# A nanobody on the helices and strand of a RelE family toxin

The starting design was a 115-residue nanobody (VHH), modelled against a RelE family toxin from Chitinophagaceae. All structures and outcomes here came from structure prediction, and none was tested experimentally.

Target sequence: MSYQVVFQSEAVIDTQTAFEWYEQQRSGLGYELIEEIEEALERLSRHPQHYSAPNQKYRKLRIKRFPYLIIFEIEDLKVIVIAVRRISQEPIH

Starting nanobody: EVQLVESGGGLVQAGESLRLSCAASGSISGIYETGWYRQPPGKQREGVAAIIGTRIIWYAESVKGRFAISKANAKNTVYLQMNSLRPEDTAVYYCKVRIATRDYWGQGTQVTVSS

The two are predicted to dock like this:
Amino acid sequence: MSYQVVFQSEAVIDTQTAFEWYEQQRSGLGYELIEEIEEALERLSRHPQHYSAPNQKYRKLRIKRFPYLIIFEIEDLKVIVIAVRRISQEPIH
Amino acid sequence: EVQLVESGGGLVQAGESLRLSCAASGSISGIYETGWYRQPPGKQREGVAAIIGTRIIWYAESVKGRFAISKANAKNTVYLQMNSLRPEDTAVYYCKVRIATRDYWGQGTQVTVSS
């Protein structure tokens, strides 16, 4: 079964901000970040419950190679991406 | 270097549909985001819909369920299908792309929805 993955506006802004920051560090890194995010979304579309959050509404998945988390919730057959945050910016809890 | 050409605007009645097109040409490698923005009369320009990469899609709340953004990669063209149009959708619609850290804008196409 495949879940539809949708982004909230804050998560889109987070993604744009992260992309631009990495492009300023080295040309091409922002594109690599987007590629890793899209691979993570593929995993979420198949098995979103794999990422545990038993006592909290939000779940998180670590993006490969980059110190970022995808913060999301599951609603019916949808994965709603709330935020894309650097690990140091993740809310405690 | 990047040229964006919008088309498909016009005058329609409330409840009707229009499909906007944005054809990109020139130095188009490296486009990571394509989107539609609109400027209603007397108001600030606002975002309508965007695609980042291949599957990150966003819609403004006011257009969810009525508008759909899509790409035809073979034609380097992005579309905005606008259904169930309302007078409040009246605006100049702009196509925008982002390459690296720079934005490139089209000239805009007028959409007018009469009641």
């Amino acid at each position: 079964m495949s879940y539809q993955v949708v982004f909230q506006s804050e998560a889109v802004i987070d993604t744009q901000t992260a992309f631009e920051w990495y492009e300023q560090q080295r040309s091409g890194l922002g594109y690599e970040l987007i590629e890793e995010i899209e691979e993570a979304l593929e995993r979420l579309s198949r098995h979103p419950q794999h990422y545990s959050a038993p006592n909290q509404k939000y779940r998180k998945l670590r993006i490969k190679r980059f110190p970022y988390l995808i913060i999301f919730e599951i609603e019916d057959l949808k994965v709603i991406v709330i935020a894309v945050r650097r690990i140091s910016q993740e809310p405690i809890h | 270097e990047v040229q964006l050409v919008e088309s498909g605007g016009g005058l329609v009645q409330a409840g009707e549909s229009l499909r906007l097109s944005c054809a990109a040409s020139g130095s188009i490698s490296g486009i990571y985001e394509t989107g539609w923005y609109r400027q209603p009369p007397g108001k600030q320009r606002e975002g309508v819909a965007a695609i980042i990469g291949t599957r990150i899609i966003w819609y403004a709340e006011s257009v969810k369920g009525r508008f759909a953004i899509s790409k035809a990669n073979a034609k380097n063209t992005v579309y905005l299908q606008m259904n169930s149009l309302r007078p409040e959708d009246t605006a100049v619609y702009y196509c925008k792309v982002r390459i690296a850290t720079r934005d490139y804008w089209g000239q805009g196409t007028q959409v007018t929805v009469s009641s």

Residues are numbered sequentially along each chain, not by an antibody scheme.

The nanobody lay across two helices and a strand. In CDR1, its G30 backbone hydrogen-bonded to target Y31, Y32 packed against target F19 and Y31, and E33 hydrogen-bonded to target Q16. In CDR2, T54 and R55 engaged target E38, and R55 also formed a salt bridge with target E42. Binder I56 rested on target F7 and L41, and binder W58 on target S9 and V12. In CDR3, R98 and T101 met target E20, while the A100 backbone bonded to target Y31.

Each candidate added mutations to the incumbent, the best design up to that point, and was compared with it. Mutations always refer to the binder.

## CDR2 beside the strand and the second helix

I56P+I57Y was predicted to bind far worse than the starting design. I56 had packed against target F7 and L41, with I57 just grazing F7, but the candidate could not be placed reliably on the target. Proline restricts the backbone and lacks an amide hydrogen, so it may have distorted CDR2, although the bulkier tyrosine could also have contributed.

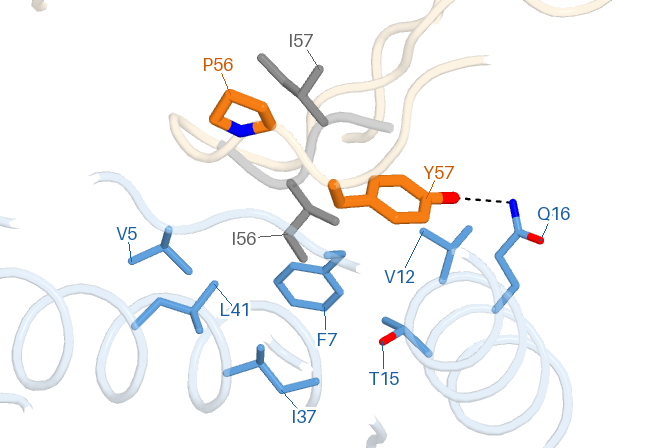
I56P+I57Y near target F7, I37 and L41, with old side chains in gray, new ones in orange and target residues in blue. Each close-up shows one of several predicted models, with close polar atoms joined by dashes; only those that persist from model to model count as bonds in the text.

With T54V+I57G, predicted affinity fell steeply. T54 had hydrogen-bonded to target E38 through both backbone and side chain, and no dependable binding mode emerged after the change. Valine has threonine's shape without the hydroxyl that suits a carboxylate, while glycine may have loosened the backbone beside target F7.

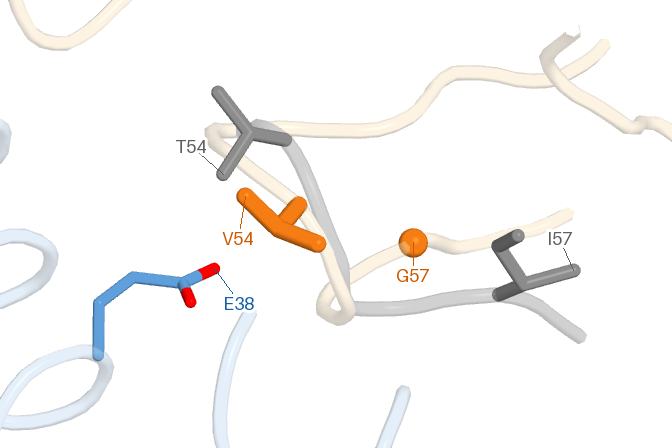
T54V+I57G, shown with target E38.

## CDR1 and CDR3 on the helices, with CDR2 alongside

Y32V+A100K ranked lower. In CDR1, valine still touched target Y31 but lost the tyrosine's packing against target F19. In CDR3, lysine made no lasting contact, and the backbone bond from position 100 to target Y31 disappeared. Both loops thus gave something up without a replacement.

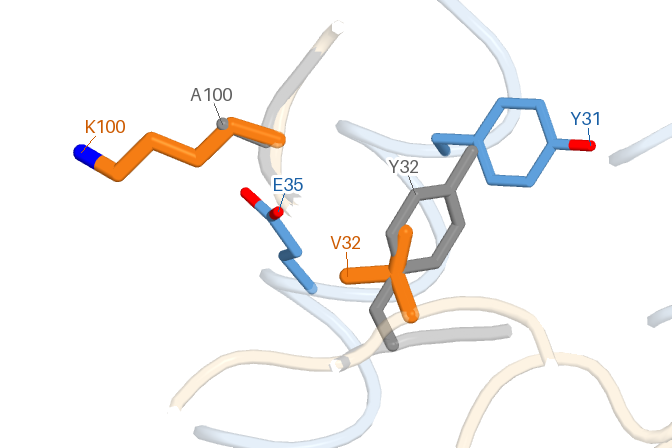
Y32V+A100K near target Y31 and E35, with the old binder laid onto the new pose.

The predicted effect of W58Y+R98Q was positive, and this candidate became the incumbent. Y58 kept the tryptophan's packing on target S9 and V12 and added Q8. Q98 traded the salt bridge with target E20 for hydrogen bonds to both Q16 and E20, as an amide that donates and accepts can do.

Nearby, binder Y32 gained a hydrogen bond to the target Q16 backbone, binder I52 reached target V12, and binder I56 reached target E38. Binder Y32 left target Y31, binder E33 released target Q16, and binder R55 left target L41. The gain may have come from this resettling as much as from either side chain.

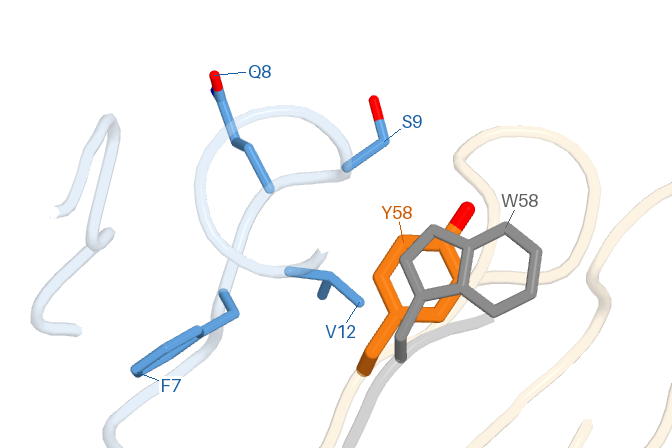
W58Y beside target F7, Q8, S9 and V12.

R55K+I56F ranked far below the new incumbent. R55 had held target E38 and E42, and I56 had sat among target F7, E38 and L41, but the candidate had no convincing pose. Lysine kept the charge with less reach, and a rigid phenyl ring may have fitted poorly where an aliphatic chain had been.

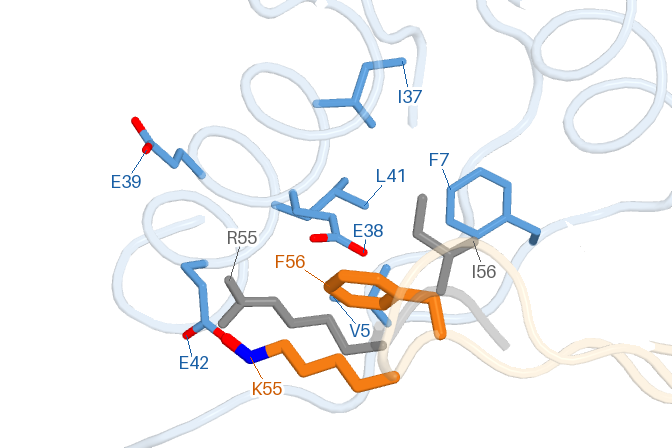
R55K+I56F near target F7, E38, L41 and E42.

Predicted affinity rose with I56M+A100R, and both mutations were carried forward. M56 preserved the isoleucine's contacts and added target I37, plausibly because an unbranched, flexible chain could follow the groove between strand and helix. R100 retained the backbone bond to target Y31 and packed against target S27 and Y31. It also reached target E23, making a salt bridge to its side chain and a hydrogen bond to its backbone. Either mutation could have supplied the gain.

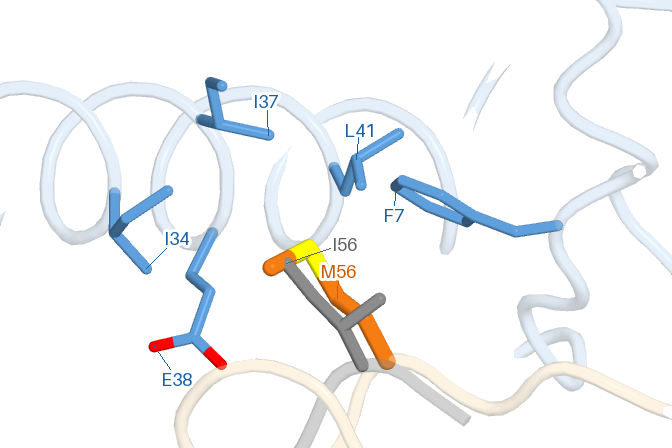
I56M among target F7, I34, I37, E38 and L41.

Y32V+R100I had a strongly negative predicted effect. Y32 had bonded to the target Q16 backbone and packed against Q16, F19 and I34, while R100 had engaged target E23, S27 and Y31. Neither short hydrocarbon side chain could supply the polar bonds, which may explain why no reliable complex was found.

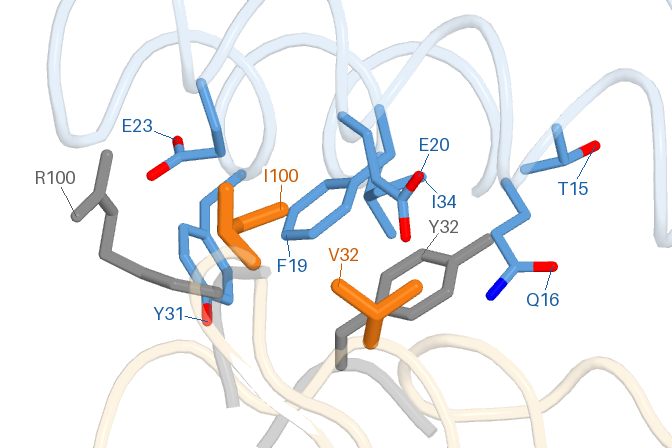
Y32V+R100I near target Q16, F19, E23 and Y31, with the variant laid onto the earlier design's pose.

## Around target E38 and Y31

T54S+Y58W left predicted affinity about unchanged, so the incumbent stayed. Serine reproduced threonine's hydrogen bonds to target E38. Tryptophan still packed on target Q8 and V12, lost F7 and hydrogen-bonded to S9. Binder R55 exchanged its backbone bond to target E38 for a bond to the target Y3 backbone, and binder M56 lost target I37. Both substitutions seemed tolerable, although opposing effects could have cancelled.

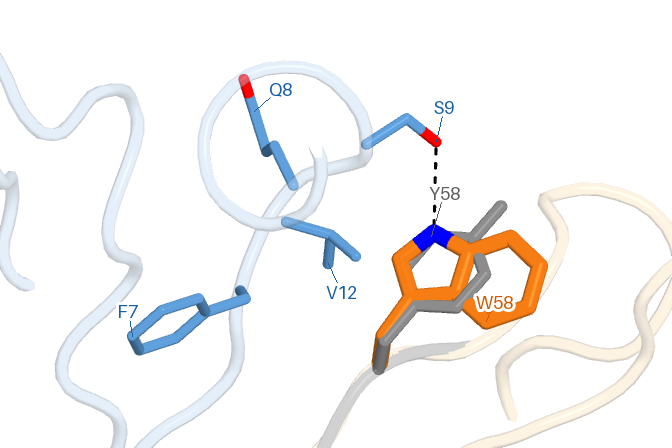
Y58W beside target F7, Q8, S9 and V12.

I31L+G53E was predicted to bind much worse. Binder I31 had only brushed target Y31, and G53 had lain lightly against target I34 and E38. The candidate's placement was too uncertain to read contacts from. A new carboxylate beside target E38 could have been repelled, though the leucine might also have altered CDR1.

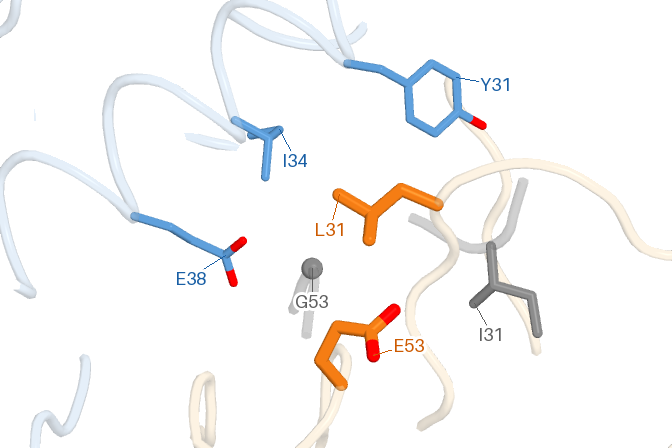
I31L+G53E near target Y31, I34 and E38, with the variant laid onto the earlier design's pose.

Y32Q+T54S also ranked far lower, with no trustworthy pose. Serine had already preserved the bonds to target E38 in another candidate, so suspicion fell on Y32Q. Glutamine can hydrogen-bond, but it has no ring to lay against target F19 and I34.

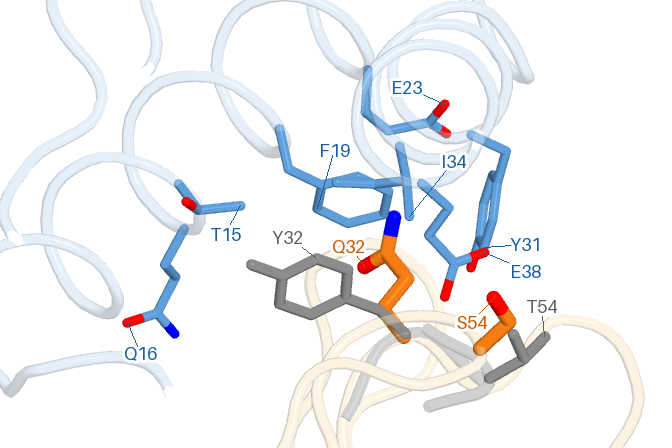
Y32Q+T54S near target Q16, F19, I34 and E38, with the variant laid onto the earlier design's pose.

For T54I+Y59F, the predicted effect was negative. I54 kept the backbone bond to target E38, but its side chain could only pack against the carboxylate that threonine had bonded. F59 lost the tyrosine's faint touch on target F7. Together with the serine and valine candidates, this suggested that a hydroxyl was useful at position 54.

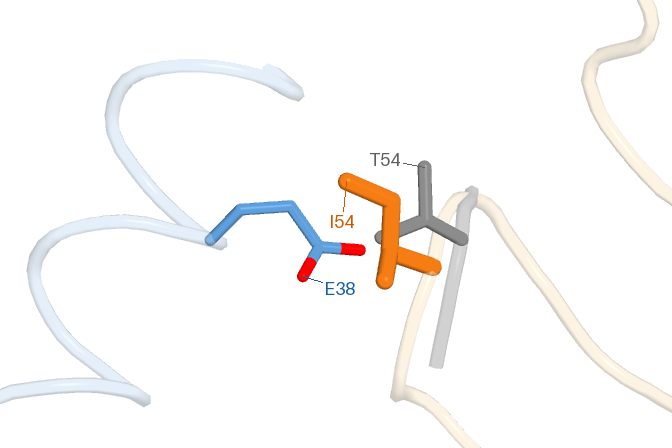
T54I beside target E38.

Predicted affinity dropped sharply with I52L+G53R. I52 had packed on target V12 and G53 had skirted target I34 and E38, but the pair of mutations left no credible binding mode. The contacts did not explain this. Arginine might have been expected to suit the acidic helix, so a nearby opposite charge was evidently no guarantee.

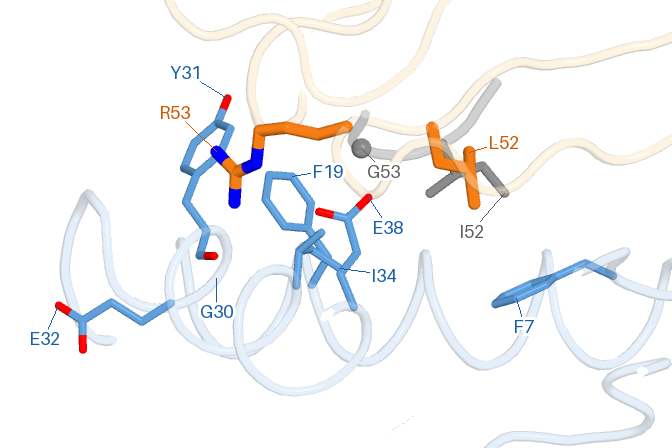
I52L+G53R near target F7, Y31, I34 and E38, with the variant laid onto the earlier design's pose.

G30N+Y32F ranked below the incumbent. N30 kept the backbone bond to target Y31 and added packing against it. F32 packed on target Q16, F19, Y31 and I34 but, lacking a hydroxyl, lost the bond to the Q16 backbone. Binder E33 replaced binder Q98 as a partner of target Q16, and binder M56 gained target I34. The extra packing apparently did not make up for the altered hydrogen bonding.

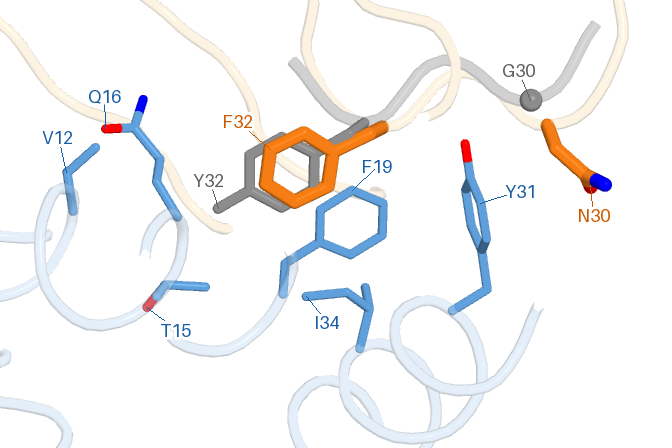
G30N+Y32F near target Q16, F19, Y31 and I34.

## The outer contacts of CDR2 and CDR3

R55I+Y58D was predicted to bind far worse. R55 had lain against target E42 with its backbone bonded to E38, and Y58 had covered target F7, Q8, S9 and V12. No pose could be trusted afterwards. The pair removed a positive charge beside an acidic helix and put a small acid on a partly hydrophobic patch, and either could have been costly.

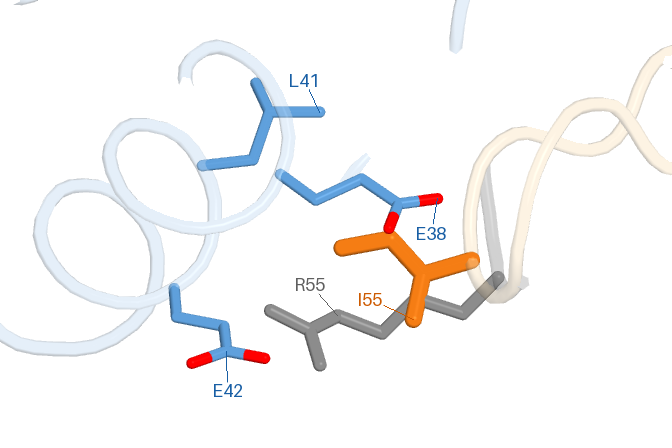
R55I near target E38, L41 and E42.

With Q98R+R100A, which restored the starting CDR3, predicted affinity fell a long way. R98 regained its salt bridge with target E20 but did not bond to Q16. A100 kept only the backbone bond to target Y31, giving up E23 and S27. Binder Y32 lost its bond to the target Q16 backbone, and the contacts gained by binder Y32, E33 and M56 did not compensate. Since M56 and Y58 were still present, the result showed the value of Q98 and R100 as a pair, without separating them.

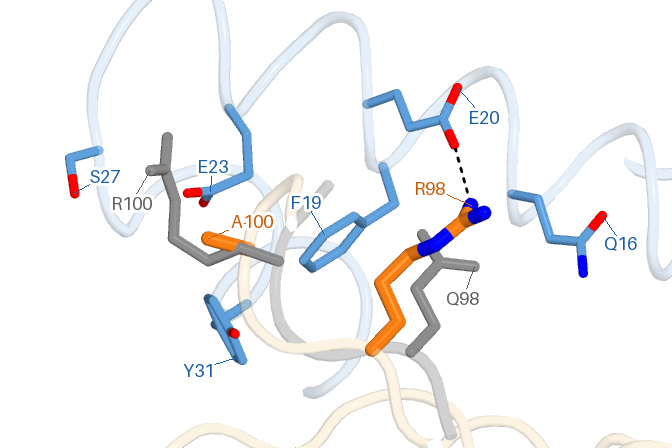
Q98R+R100A near target Q16, E20, E23, S27 and Y31.

## CDR1 and CDR2 across the helical face

Y32N+G53P had a large negative predicted effect and yielded no reliable pose. Asparagine was probably too short to span target Q16, F19 and I34 as tyrosine had. Proline may also have denied CDR2 the backbone shape it had adopted beside target I34 and E38.

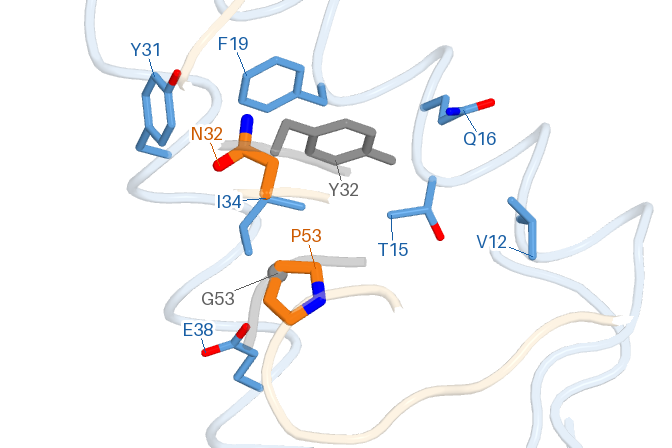
Y32N+G53P near target Q16, F19, I34 and E38.

Y32L+G53P likewise ranked far lower, again without a dependable pose. Leucine offered hydrophobic surface for target F19 and I34 but no hydroxyl for the Q16 backbone. Because this candidate and the previous one shared the proline, they said little about leucine versus asparagine.

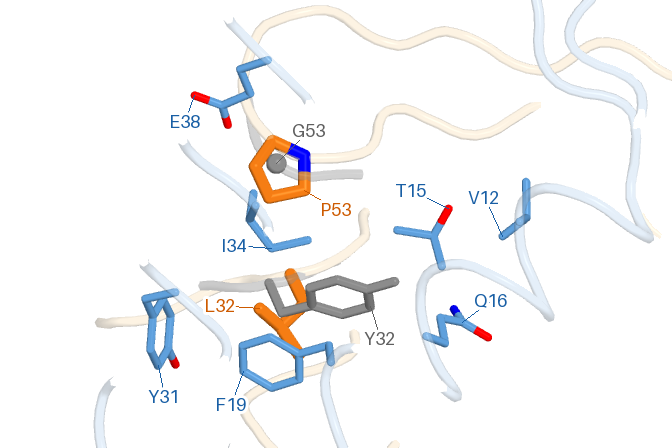
Y32L+G53P near target Q16, F19, I34 and E38.

G30I+Y58F was predicted to bind much worse. The nanobody shifted on the target: I30 packed against target F19 and Y31 without the former backbone bond, and F58 moved from the patch around target V12 to Q4 and V6. Binder I31 took over target Q16 and F19 from binder Y32. The isoleucine may have drawn CDR1 out of register, but the missing hydroxyl at position 58 could not be excluded as a cause.

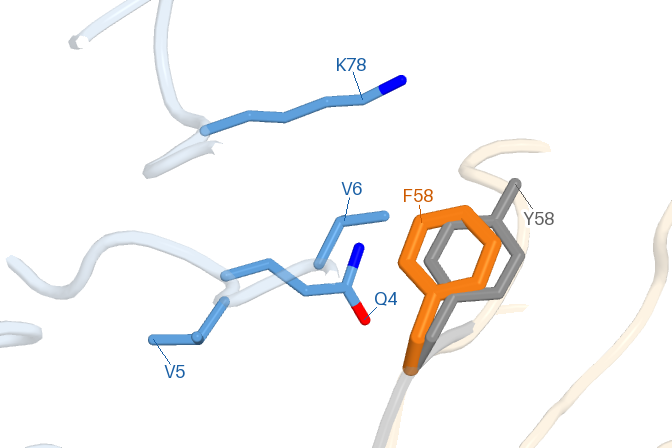
Y58F near target Q4, V5 and V6, with the old binder laid onto the new pose.

G30N+G53Y ranked higher and replaced the incumbent. N30 again kept the backbone bond to target Y31 and packed against that residue. Y53 lay on target I34, E35 and E38, where glycine had hardly made contact. Binder I52 gained target F7, while binder M56 gained target V5 and I34 and lost L41.

Position 53 therefore had room for a large side chain, and a flat, neutral ring may have suited it better than a charge or proline. The tolerance of N30 here also pointed to Y32F as the likelier cause of the earlier loss with G30N+Y32F.

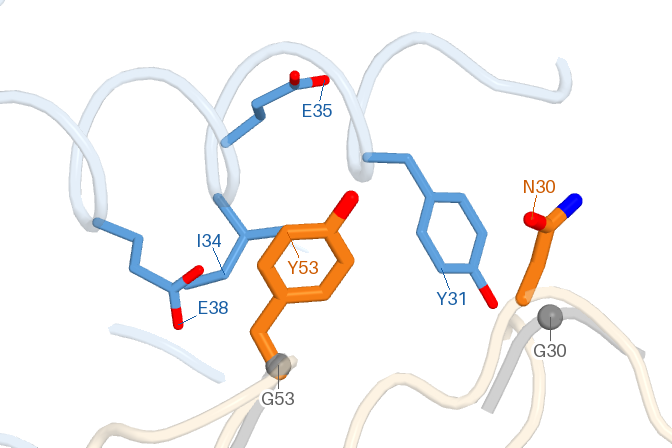
G30N+G53Y beside target Y31, I34, E35 and E38.

## What this target wants from a binder

The best design overall carried G30N+G53Y+I56M+W58Y+R98Q+A100R. It ranked far above the starting design, and its interface was predicted with confidence.

Final nanobody: EVQLVESGGGLVQAGESLRLSCAASGSISNIYETGWYRQPPGKQREGVAAIIYTRMIYYAESVKGRFAISKANAKNTVYLQMNSLRPEDTAVYYCKVQIRTRDYWGQGTQVTVSS

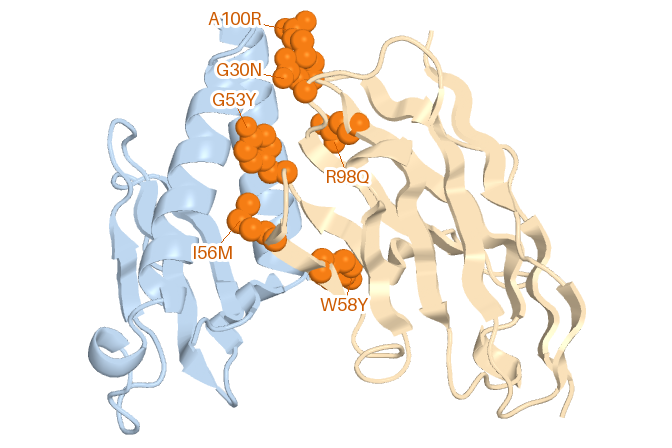
The whole final complex, with the target in pale blue, the binder in pale orange and side chains that differ from the start as orange spheres.

On the first helix, the predictions favored a tyrosine at binder position 32, with its ring on target F19 and neighboring I34 and its hydroxyl bonded to the Q16 backbone. Every candidate that replaced it ranked lower, although each carried a second mutation. In CDR3, they favored an amide at position 98 to link target Q16 and E20, together with an arginine at 100 to reach target E23. Binder N30 and R100 both held target Y31 through backbone bonds and packing.

On the second helix, they favored a neutral aromatic at binder position 53, a small hydroxyl side chain at 54 for target E38, and arginine at 55 for target E42. Toward the strand, they favored isoleucine at 52, a flexible hydrophobic chain at 56, and tyrosine or tryptophan at 58 over target V12. In the final model, binder I57 paired backbone to backbone with target V5 and F7.

With the caution that all mutations came in pairs, the predictions argued against proline at 53 or 56, a charge at 53, and a purely hydrophobic side chain at 54. They also disfavored isoleucine at 30, phenylalanine at 56, an acid at 58, and giving up the arginines at 55 and 100.